# Reading a nanobody interface on ribosomal protein uL24

The surface this nanobody covers is built mostly from β-strands, with exposed hydrophobic side chains bordered by polar and charged ones. It belongs to bacterial uL24, a protein of the large ribosomal subunit. Every structure and binding outcome here is a computational prediction, and none comes from an experiment.

Target sequence: MKIKTGDKVRVITGKEKGKEGAVLQVFPQLERVVVEGINLSTRHLRARSKDAPGQKIRFPAPIHISNVSLISAKSGKSGRVGYKIIEKDGVRTKIRVLRSKGTSEDIE

Starting nanobody: EVQLVESGGGVVQPGGSLRLSCAASGFIFSEVSMNWYRQAAGIERELIANIDSDGAIHYVDSVKGRFTISRDNSENTMYLQMNSLRAEDTGLYYCASLVLSRRRGGPANFYWGQGTLVTVSS

In silico complex, binder last:
């Protein structure tokens, strides 16, 4: 999947456009991610006793990957995820690159 | 039924260490991200650490370098090693996970344990 846990992303559409956060979880089969601080849902936990009163908690719900763009931790640029093939010790591997406005940088 | 059970909390002096455990059941543990949250008195629960199914880890700044999250997929257990504990680390510690509905296209559900209390005091 183009987006991985630990990536920094920016929301690029909707009412939360421009917000940034770390990816906490990915769901590849659904093309969705959970991003810290984004798409917060509220759950009200009922009181269990007078010593354990009810609480409001917030948690980030999944959003579709089309709603975010990857931010490079090094350059701060955002862009499309691309791939290139490198060879180490005779083994070919595919690594991610960030492509933005005429530039490309390694993000692996 | 999804269950998350925390353990390992206790009373410890500043600078001390504790290791928390979260035993999980009712879902395929190896396929989901696991989280530790903490709650100090009077504030909302806050995320402190996350570990995904491939072992990638995220910490918030306040615990980075002092806490270590890990998981053992063969035991369906997540851990939090807490070192260099401070008074401000006092609170309830919860494990949590966002688990997909078994229905295709259904909503993900967020599950919590009951919490384990950590008290850091001299």
């Amino acid at each position: 999947m183009k987006i991985k846990t630990g990536d920094k992303v920016r929301v690029i559409t909707g009412k939360e456009k421009g917000k940034e956060g770390a990816v906490l979880q990915v769901f590849p089969q659904l093309e969705r991610v959970v991003v810290e601080g984004i798409n917060l849902s509220t759950r009200h936990l009922r009181a269990r006793s007078k010593d354990a009163p009810g609480q409001k908690i917030r948690f980030p719900a999944p959003i579709h990957i089309s709603n975010v763009s990857l931010i490079s931790a090094k350059s701060g640029k955002s862009g499309r995820v691309g791939y290139k093939i490198i060879e180490k010790d005779g083994v070919r591997t595919k690594i991610r690159v960030l492509r933005s406005k005429g530039t490309s940088e390694d993000i692996e | 039924e999804v269950q998350l059970v925390e353990s390992g909390g206790g009373v410890v002096q500043p600078g001390g260490s504790l290791r928390l455990s979260c035993a999980a059941s009712g879902f395929i543990f190896s396929e989901v991200s696991m989280n530790w949250y903490r709650q100090a008195a009077g504030i909302e629960r806050e995320l402190i650490a996350n570990i995904d199914s491939d072992g990638a880890i995220h910490y918030v700044d306040s615990v980075k370098g002092r806490f270590t999250i890990s998981r053992d997929n063969s035991e369906n257990t997540m851990y939090l090693q807490m070192n260099s504990l401070r008074a401000e680390d006092t609170g309830l510690y919860y494990c949590a996970s966002l688990v997909l509905s078994r229905r295709r296209g259904g909503p993900a559900n967020f599950y919590w344990g009951q919490g384990t209390l950590v008290t850091v005091s001299s």

Numbering runs sequentially along each chain and follows no antibody scheme. At the start, the binder's CDR1 and CDR2 loops meet target T5, A22, L24, Q25 and E36, while CDR3 covers target F27, L30, F59 and P62. Each candidate is compared with its parent, the best design so far.

## 1. S33L + L98E

Problem: What happens with S33L in CDR1 and L98E in CDR3?

Solution: Predicted affinity is lower, so the parent stays. Binder S33 hydrogen-bonds to the backbone of target L24, while binder L98 rests against target F27, F59 and P62. The candidate has no reliable pose. Losing the hydroxyl or putting charge on a hydrophobic patch could each be responsible.

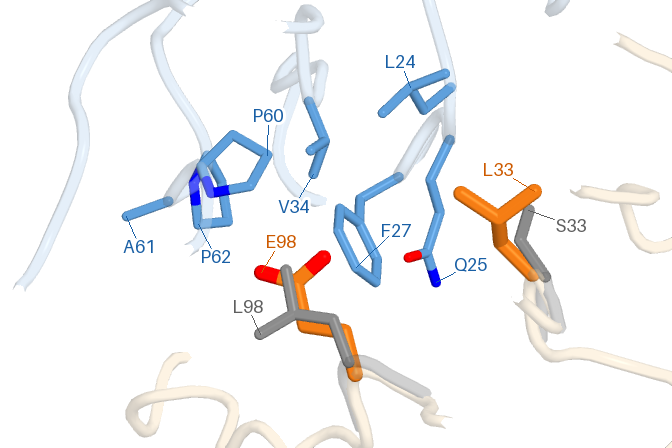
S33L + L98E laid onto the parent's pose, with old side chains gray, new ones orange, and target residues including L24, Q25 and F27 blue. Here and below, any dashes link polar atoms that lie close in one sampled model; the text follows the consensus of the predictions, so the two can differ.

## 2. L98M

Problem: How does L98M, a flexible hydrophobic replacement, compare?

Solution: Predicted affinity is about the same, and leucine stays. Methionine keeps the backbone hydrogen bond to target Q25 and the packing against F27, F59 and P62, suggesting that either side chain can fill this space. Elsewhere, binder A56 loses touch with target T5.

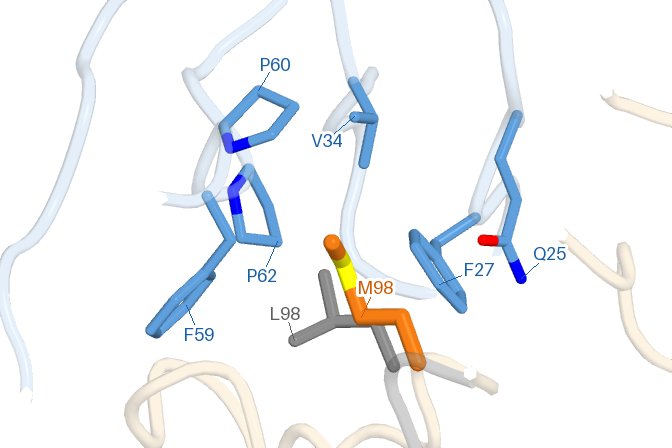
L98M beside target Q25, F27, F59 and P62.

## 3. D52S

Problem: What does D52S do in CDR2?

Solution: The candidate is predicted to bind far better and becomes the parent. Like aspartate, serine touches and hydrogen-bonds to target T5. Binder D54 gains a hydrogen bond to T5 and binder H58 settles against target E36, although binder L100 leaves target L30. A small, neutral residue may let the loop sit more comfortably.

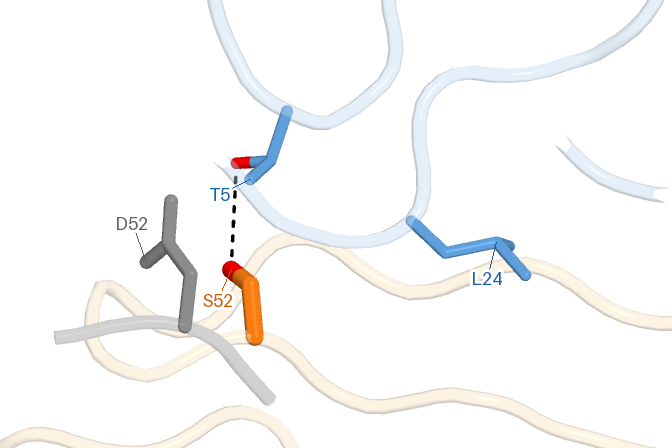
D52S with target T5 and L24.

## 4. N50S + F110W

Problem: What follows from pairing N50S in CDR2 with F110W in CDR3?

Solution: Predicted binding hardly changes, and neither mutation is kept. Serine only grazes target L24, where asparagine packs and bonds to the backbone. Tryptophan retains target F59 and adds packing on P60 and a hydrogen bond to its backbone. A loss and a gain may cancel.

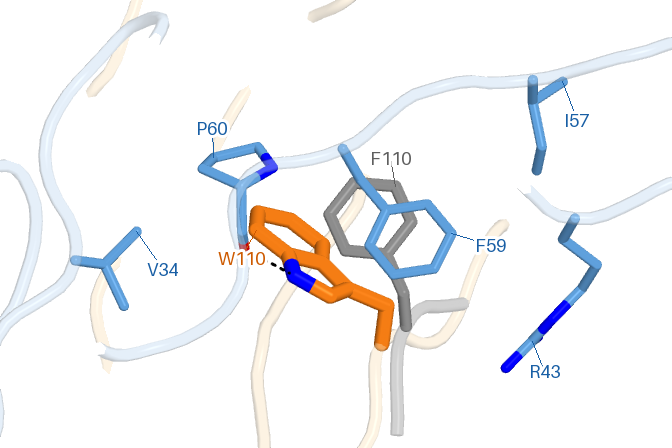
F110W near target R43, F59 and P60.

## 5. S33G + L100V

Problem: How does the binder respond to two shorter side chains, S33G + L100V?

Solution: Predicted affinity is far lower, so the parent stands. No dependable pose emerges. Glycine lacks the hydroxyl that can bond to target L24, and valine may fall short of target F27, but their effects cannot be separated.

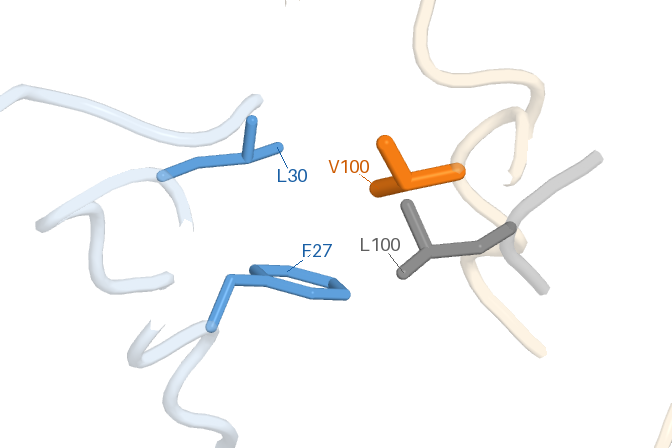
L100V with target F27 and L30.

## 6. L98G

Problem: What is the effect of L98G alone?

Solution: This candidate is predicted to bind far worse and is set aside. It cannot be placed with confidence. The parent's bond to target Q25 uses backbone atoms that glycine also has, so lost packing against target F27 and P62, or a looser CDR3, is the likelier cause.

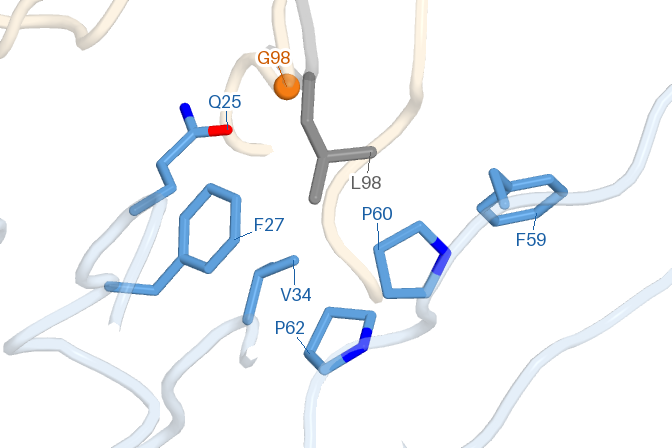
L98G among target Q25, F27, F59 and P62.

## 7. I28T

Problem: Where does I28T, a polar substitution in CDR1, leave the design?

Solution: Predicted affinity is essentially level, and isoleucine stays. Neither residue makes lasting contact with the target, which probably explains the tolerance. Binder L100 regains target L30, while binder L47 loses target E36.

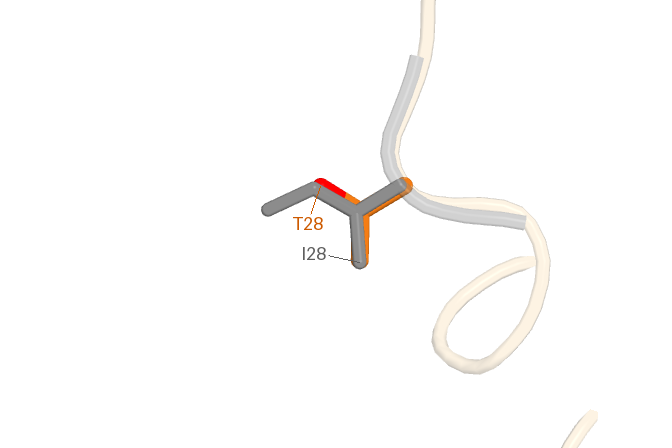
I28T, with no target residue close enough to draw.

## 8. S33D + N50F

Problem: What comes of adding an acid and an aromatic ring through S33D + N50F?

Solution: Predicted affinity is much lower, and both mutations are dropped. In the parent, both positions hydrogen-bond to the backbone of target L24. The candidate's pose is uncertain, but charge or bulk could disrupt this close approach to the strand.

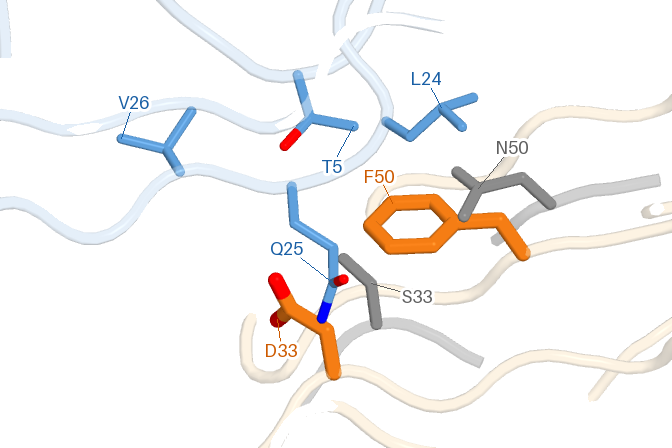
S33D + N50F near target T5, L24 and Q25.

## 9. L98D

Problem: How does L98D fare in CDR3?

Solution: It is predicted to bind far worse, so leucine remains. No convincing pose is found. Aspartate is branched like leucine, but burying its charge against target F27 and P62 would mean shedding water with no compensating partner.

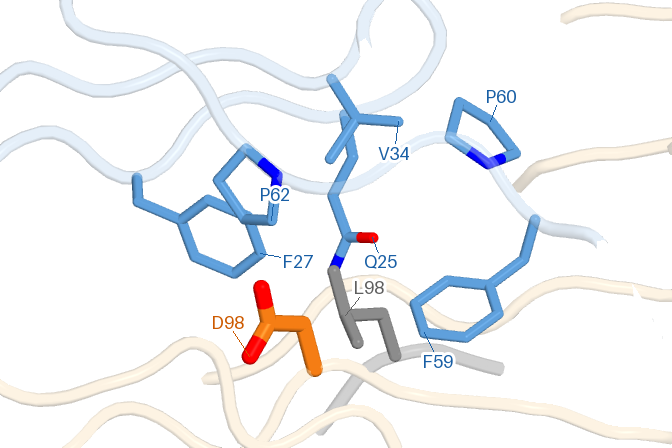
L98D beside target Q25, F27, F59 and P62.

## 10. D54T + A108P

Problem: What happens when D54T in CDR2 accompanies A108P in CDR3?

Solution: Predicted affinity is higher, and both carry forward. Threonine preserves the hydrogen bond to target T5. Proline lies against target F27, L30 and P62, where alanine has no steady contact, and binder L100 returns to L30. The added packing is a plausible cause, though removing the charge at position 54 may also contribute.

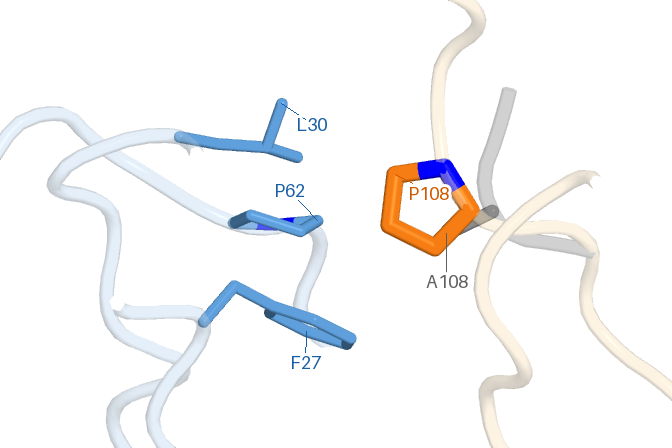
A108P with target F27, L30 and P62.

## 11. S33T + N50K

Problem: How does S33T + N50K compare with this parent?

Solution: The pair is predicted to bind far worse and is not kept. Threonine still bonds to the backbone of target L24, and lysine trades asparagine's L24 packing for a salt bridge with target E36. The pose shifts, adding some packing but separating binder S52 from target T5 and binder E44 from target R58. A new salt bridge need not mean a net gain.

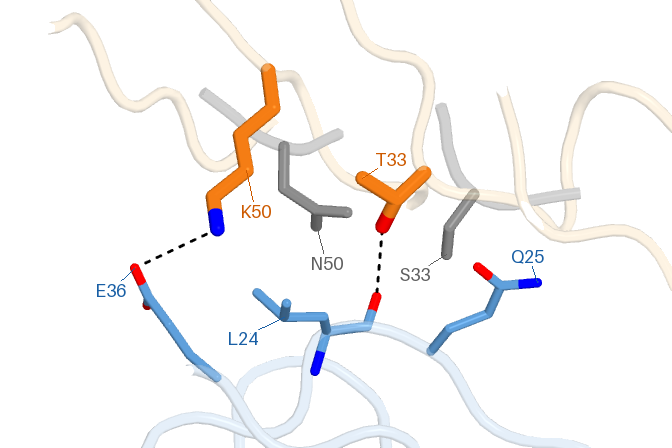
S33T + N50K near target L24, Q25 and E36.

## 12. S33T

Problem: What does S33T do by itself?

Solution: Predicted affinity is far lower, so serine stays. Threonine keeps the hydrogen bond to target L24 and the packing on Q25, and only binder H58's contact with target A22 disappears. The extra methyl group may crowd the site, but the contacts do not explain so large a drop.

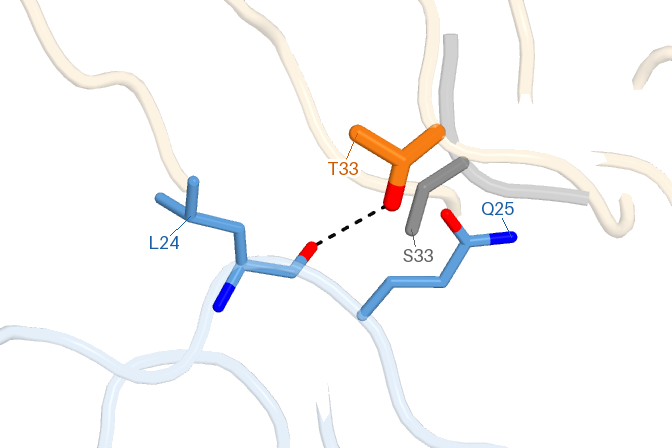
S33T with target L24 and Q25.

## 13. P108D + F110D

Problem: What results from placing two acids in CDR3 with P108D + F110D?

Solution: The candidate is predicted to bind better and takes over as parent. Position 108 gives up its hydrophobic contacts. Position 110 loses target I57 but keeps F59 and its backbone hydrogen bond to target R43, and now forms a salt bridge with that arginine. Binder framework residues Y37 and W112 also reach F59. These gains appear to outweigh the lost packing, though neither mutation is tested alone.

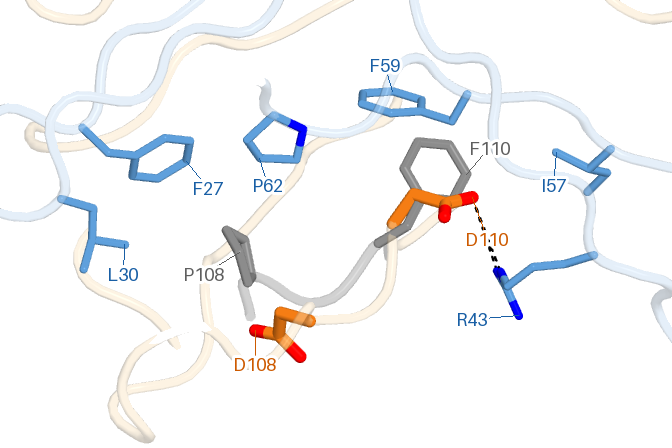
P108D + F110D near target F27, R43, I57 and F59.

## 14. N50S + R104G

Problem: What is the outcome of N50S in CDR2 with R104G in CDR3?

Solution: Predicted affinity is much lower, leaving the parent in place. No trustworthy pose results. In the parent, binder N50 touches target L24, while binder R104 has no stable partner. Since N50S is tolerated in candidate 4, the cause could be a more flexible CDR3 or the different residues now accompanying serine.

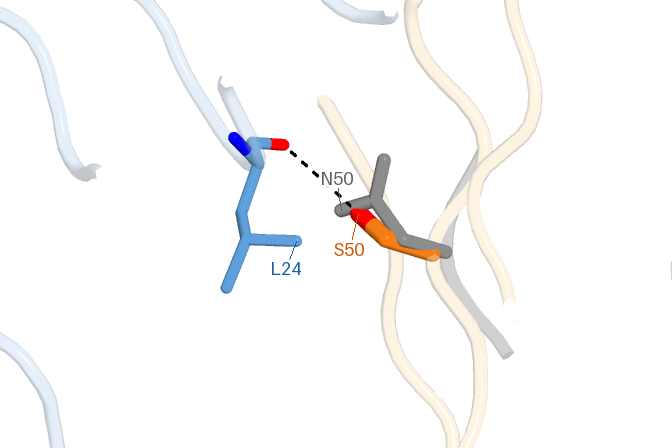
N50S beside target L24.

## 15. H58N + L98M

Problem: How does H58N in CDR2 combine with L98M?

Solution: The combination is predicted to bind far worse and is discarded. Its pose is unresolved. Binder H58 lies against target A22, L24 and E36 and hydrogen-bonds to E36, a role asparagine may be too small to fill. L98M is neutral in an earlier parent, which points toward H58N without proving it.

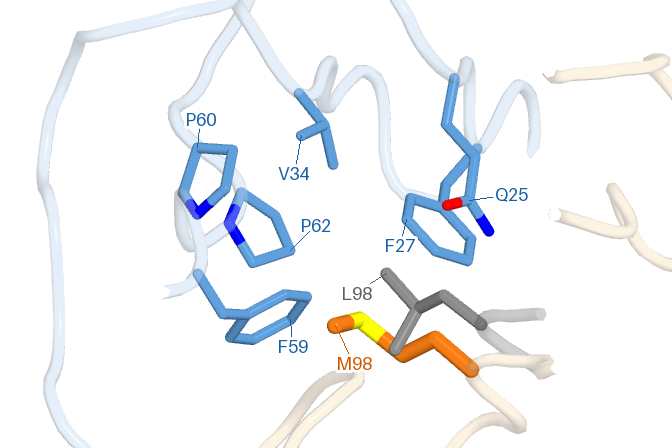
L98M among target Q25, F27, F59 and P62.

## 16. D110E

Problem: What changes when D110E lengthens the acidic side chain?

Solution: Predicted affinity holds about steady, and aspartate stays. Glutamate keeps the salt bridge to target R43 and the contact with F59, though the backbone hydrogen bond to R43 is lost. Charge seems to matter more here than exact length.

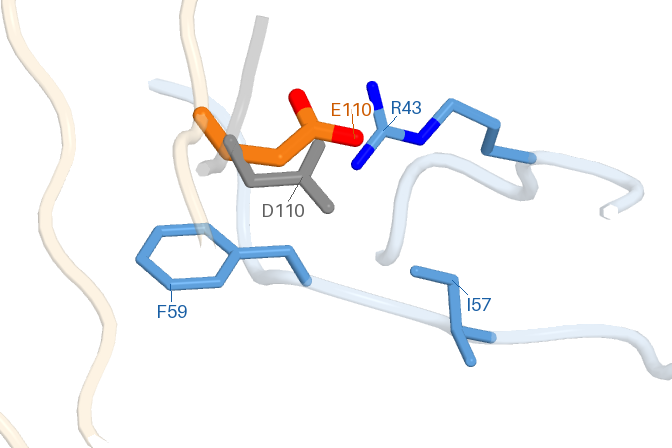
D110E with target R43, I57 and F59.

## 17. V32T + N35Y

Problem: What do V32T + N35Y do in CDR1?

Solution: Predicted binding is comparable, so the parent is retained. Position 32 brushes target Q25 either way. Tyrosine turns asparagine's faint contacts with target L24 and F59 into packing and hydrogen-bonds to Q25, but binder L47 loses L24. The ring may largely replace one contact with another.

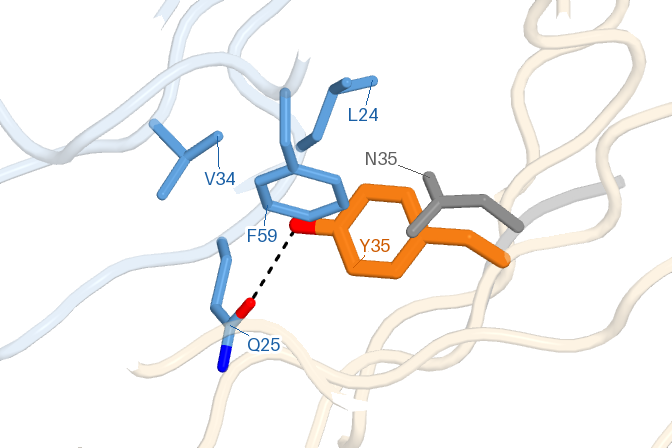
N35Y near target L24, Q25, V34 and F59.

## 18. L98S + L100K

Problem: How does the design fare with L98S + L100K in CDR3?

Solution: Predicted affinity is far lower, and neither mutation is adopted. The parent's two leucines together cover target F27, L30, F59 and P62. The candidate has no clear pose, plausibly because a small polar residue and a charged one match that patch poorly.

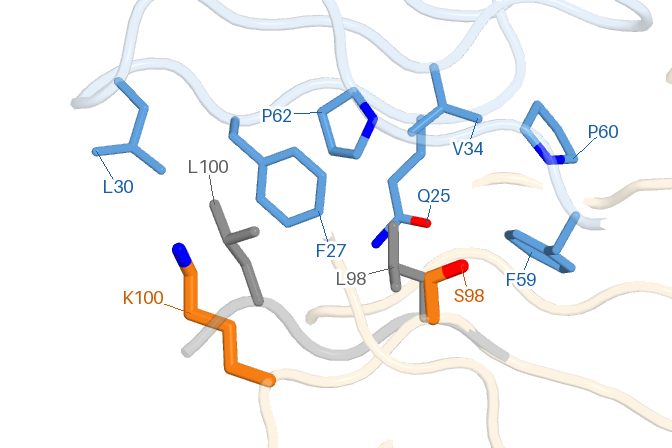
L98S + L100K laid onto the parent's pose, near target F27, L30, F59 and P62.

## What this target wants from a binder

The best design is candidate 13, which carries D52S + D54T + A108D + F110D relative to the start. It is predicted to bind far better than the starting nanobody, with a confidently modelled interface.

Final sequence: EVQLVESGGGVVQPGGSLRLSCAASGFIFSEVSMNWYRQAAGIERELIANISSTGAIHYVDSVKGRFTISRDNSENTMYLQMNSLRAEDTGLYYCASLVLSRRRGGPDNDYWGQGTLVTVSS

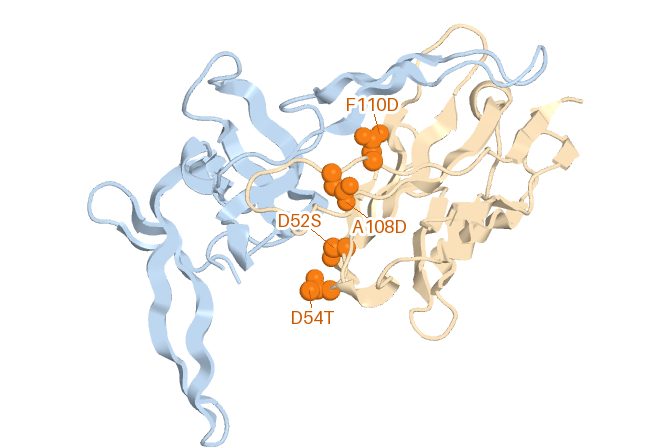
The final complex, with the target pale blue, the binder pale orange, and side chains that differ from the start as orange spheres.

The predictions favor hydrophobic cover for target F27, L30, F59 and P62, supplied by binder L98 and L100, with methionine tolerated at 98 in the starting design. Beside target L24 and Q25 they favor serine at binder position 33, supported by binder N50 and by H58, which also reaches target E36.

Around this core, they favor small, neutral hydrogen-bonding residues at binder positions 52 and 54, facing target T5, and an acid at 110, facing target R43. Binder framework residues Y37, R45 and W112 complete the packing around target I57 and F59.

The predictions argue against glycine, polar or acidic residues at binder position 98, and against replacing S33, even with threonine. Extra contacts alone are a poor guide, since several candidates add them without raising predicted affinity.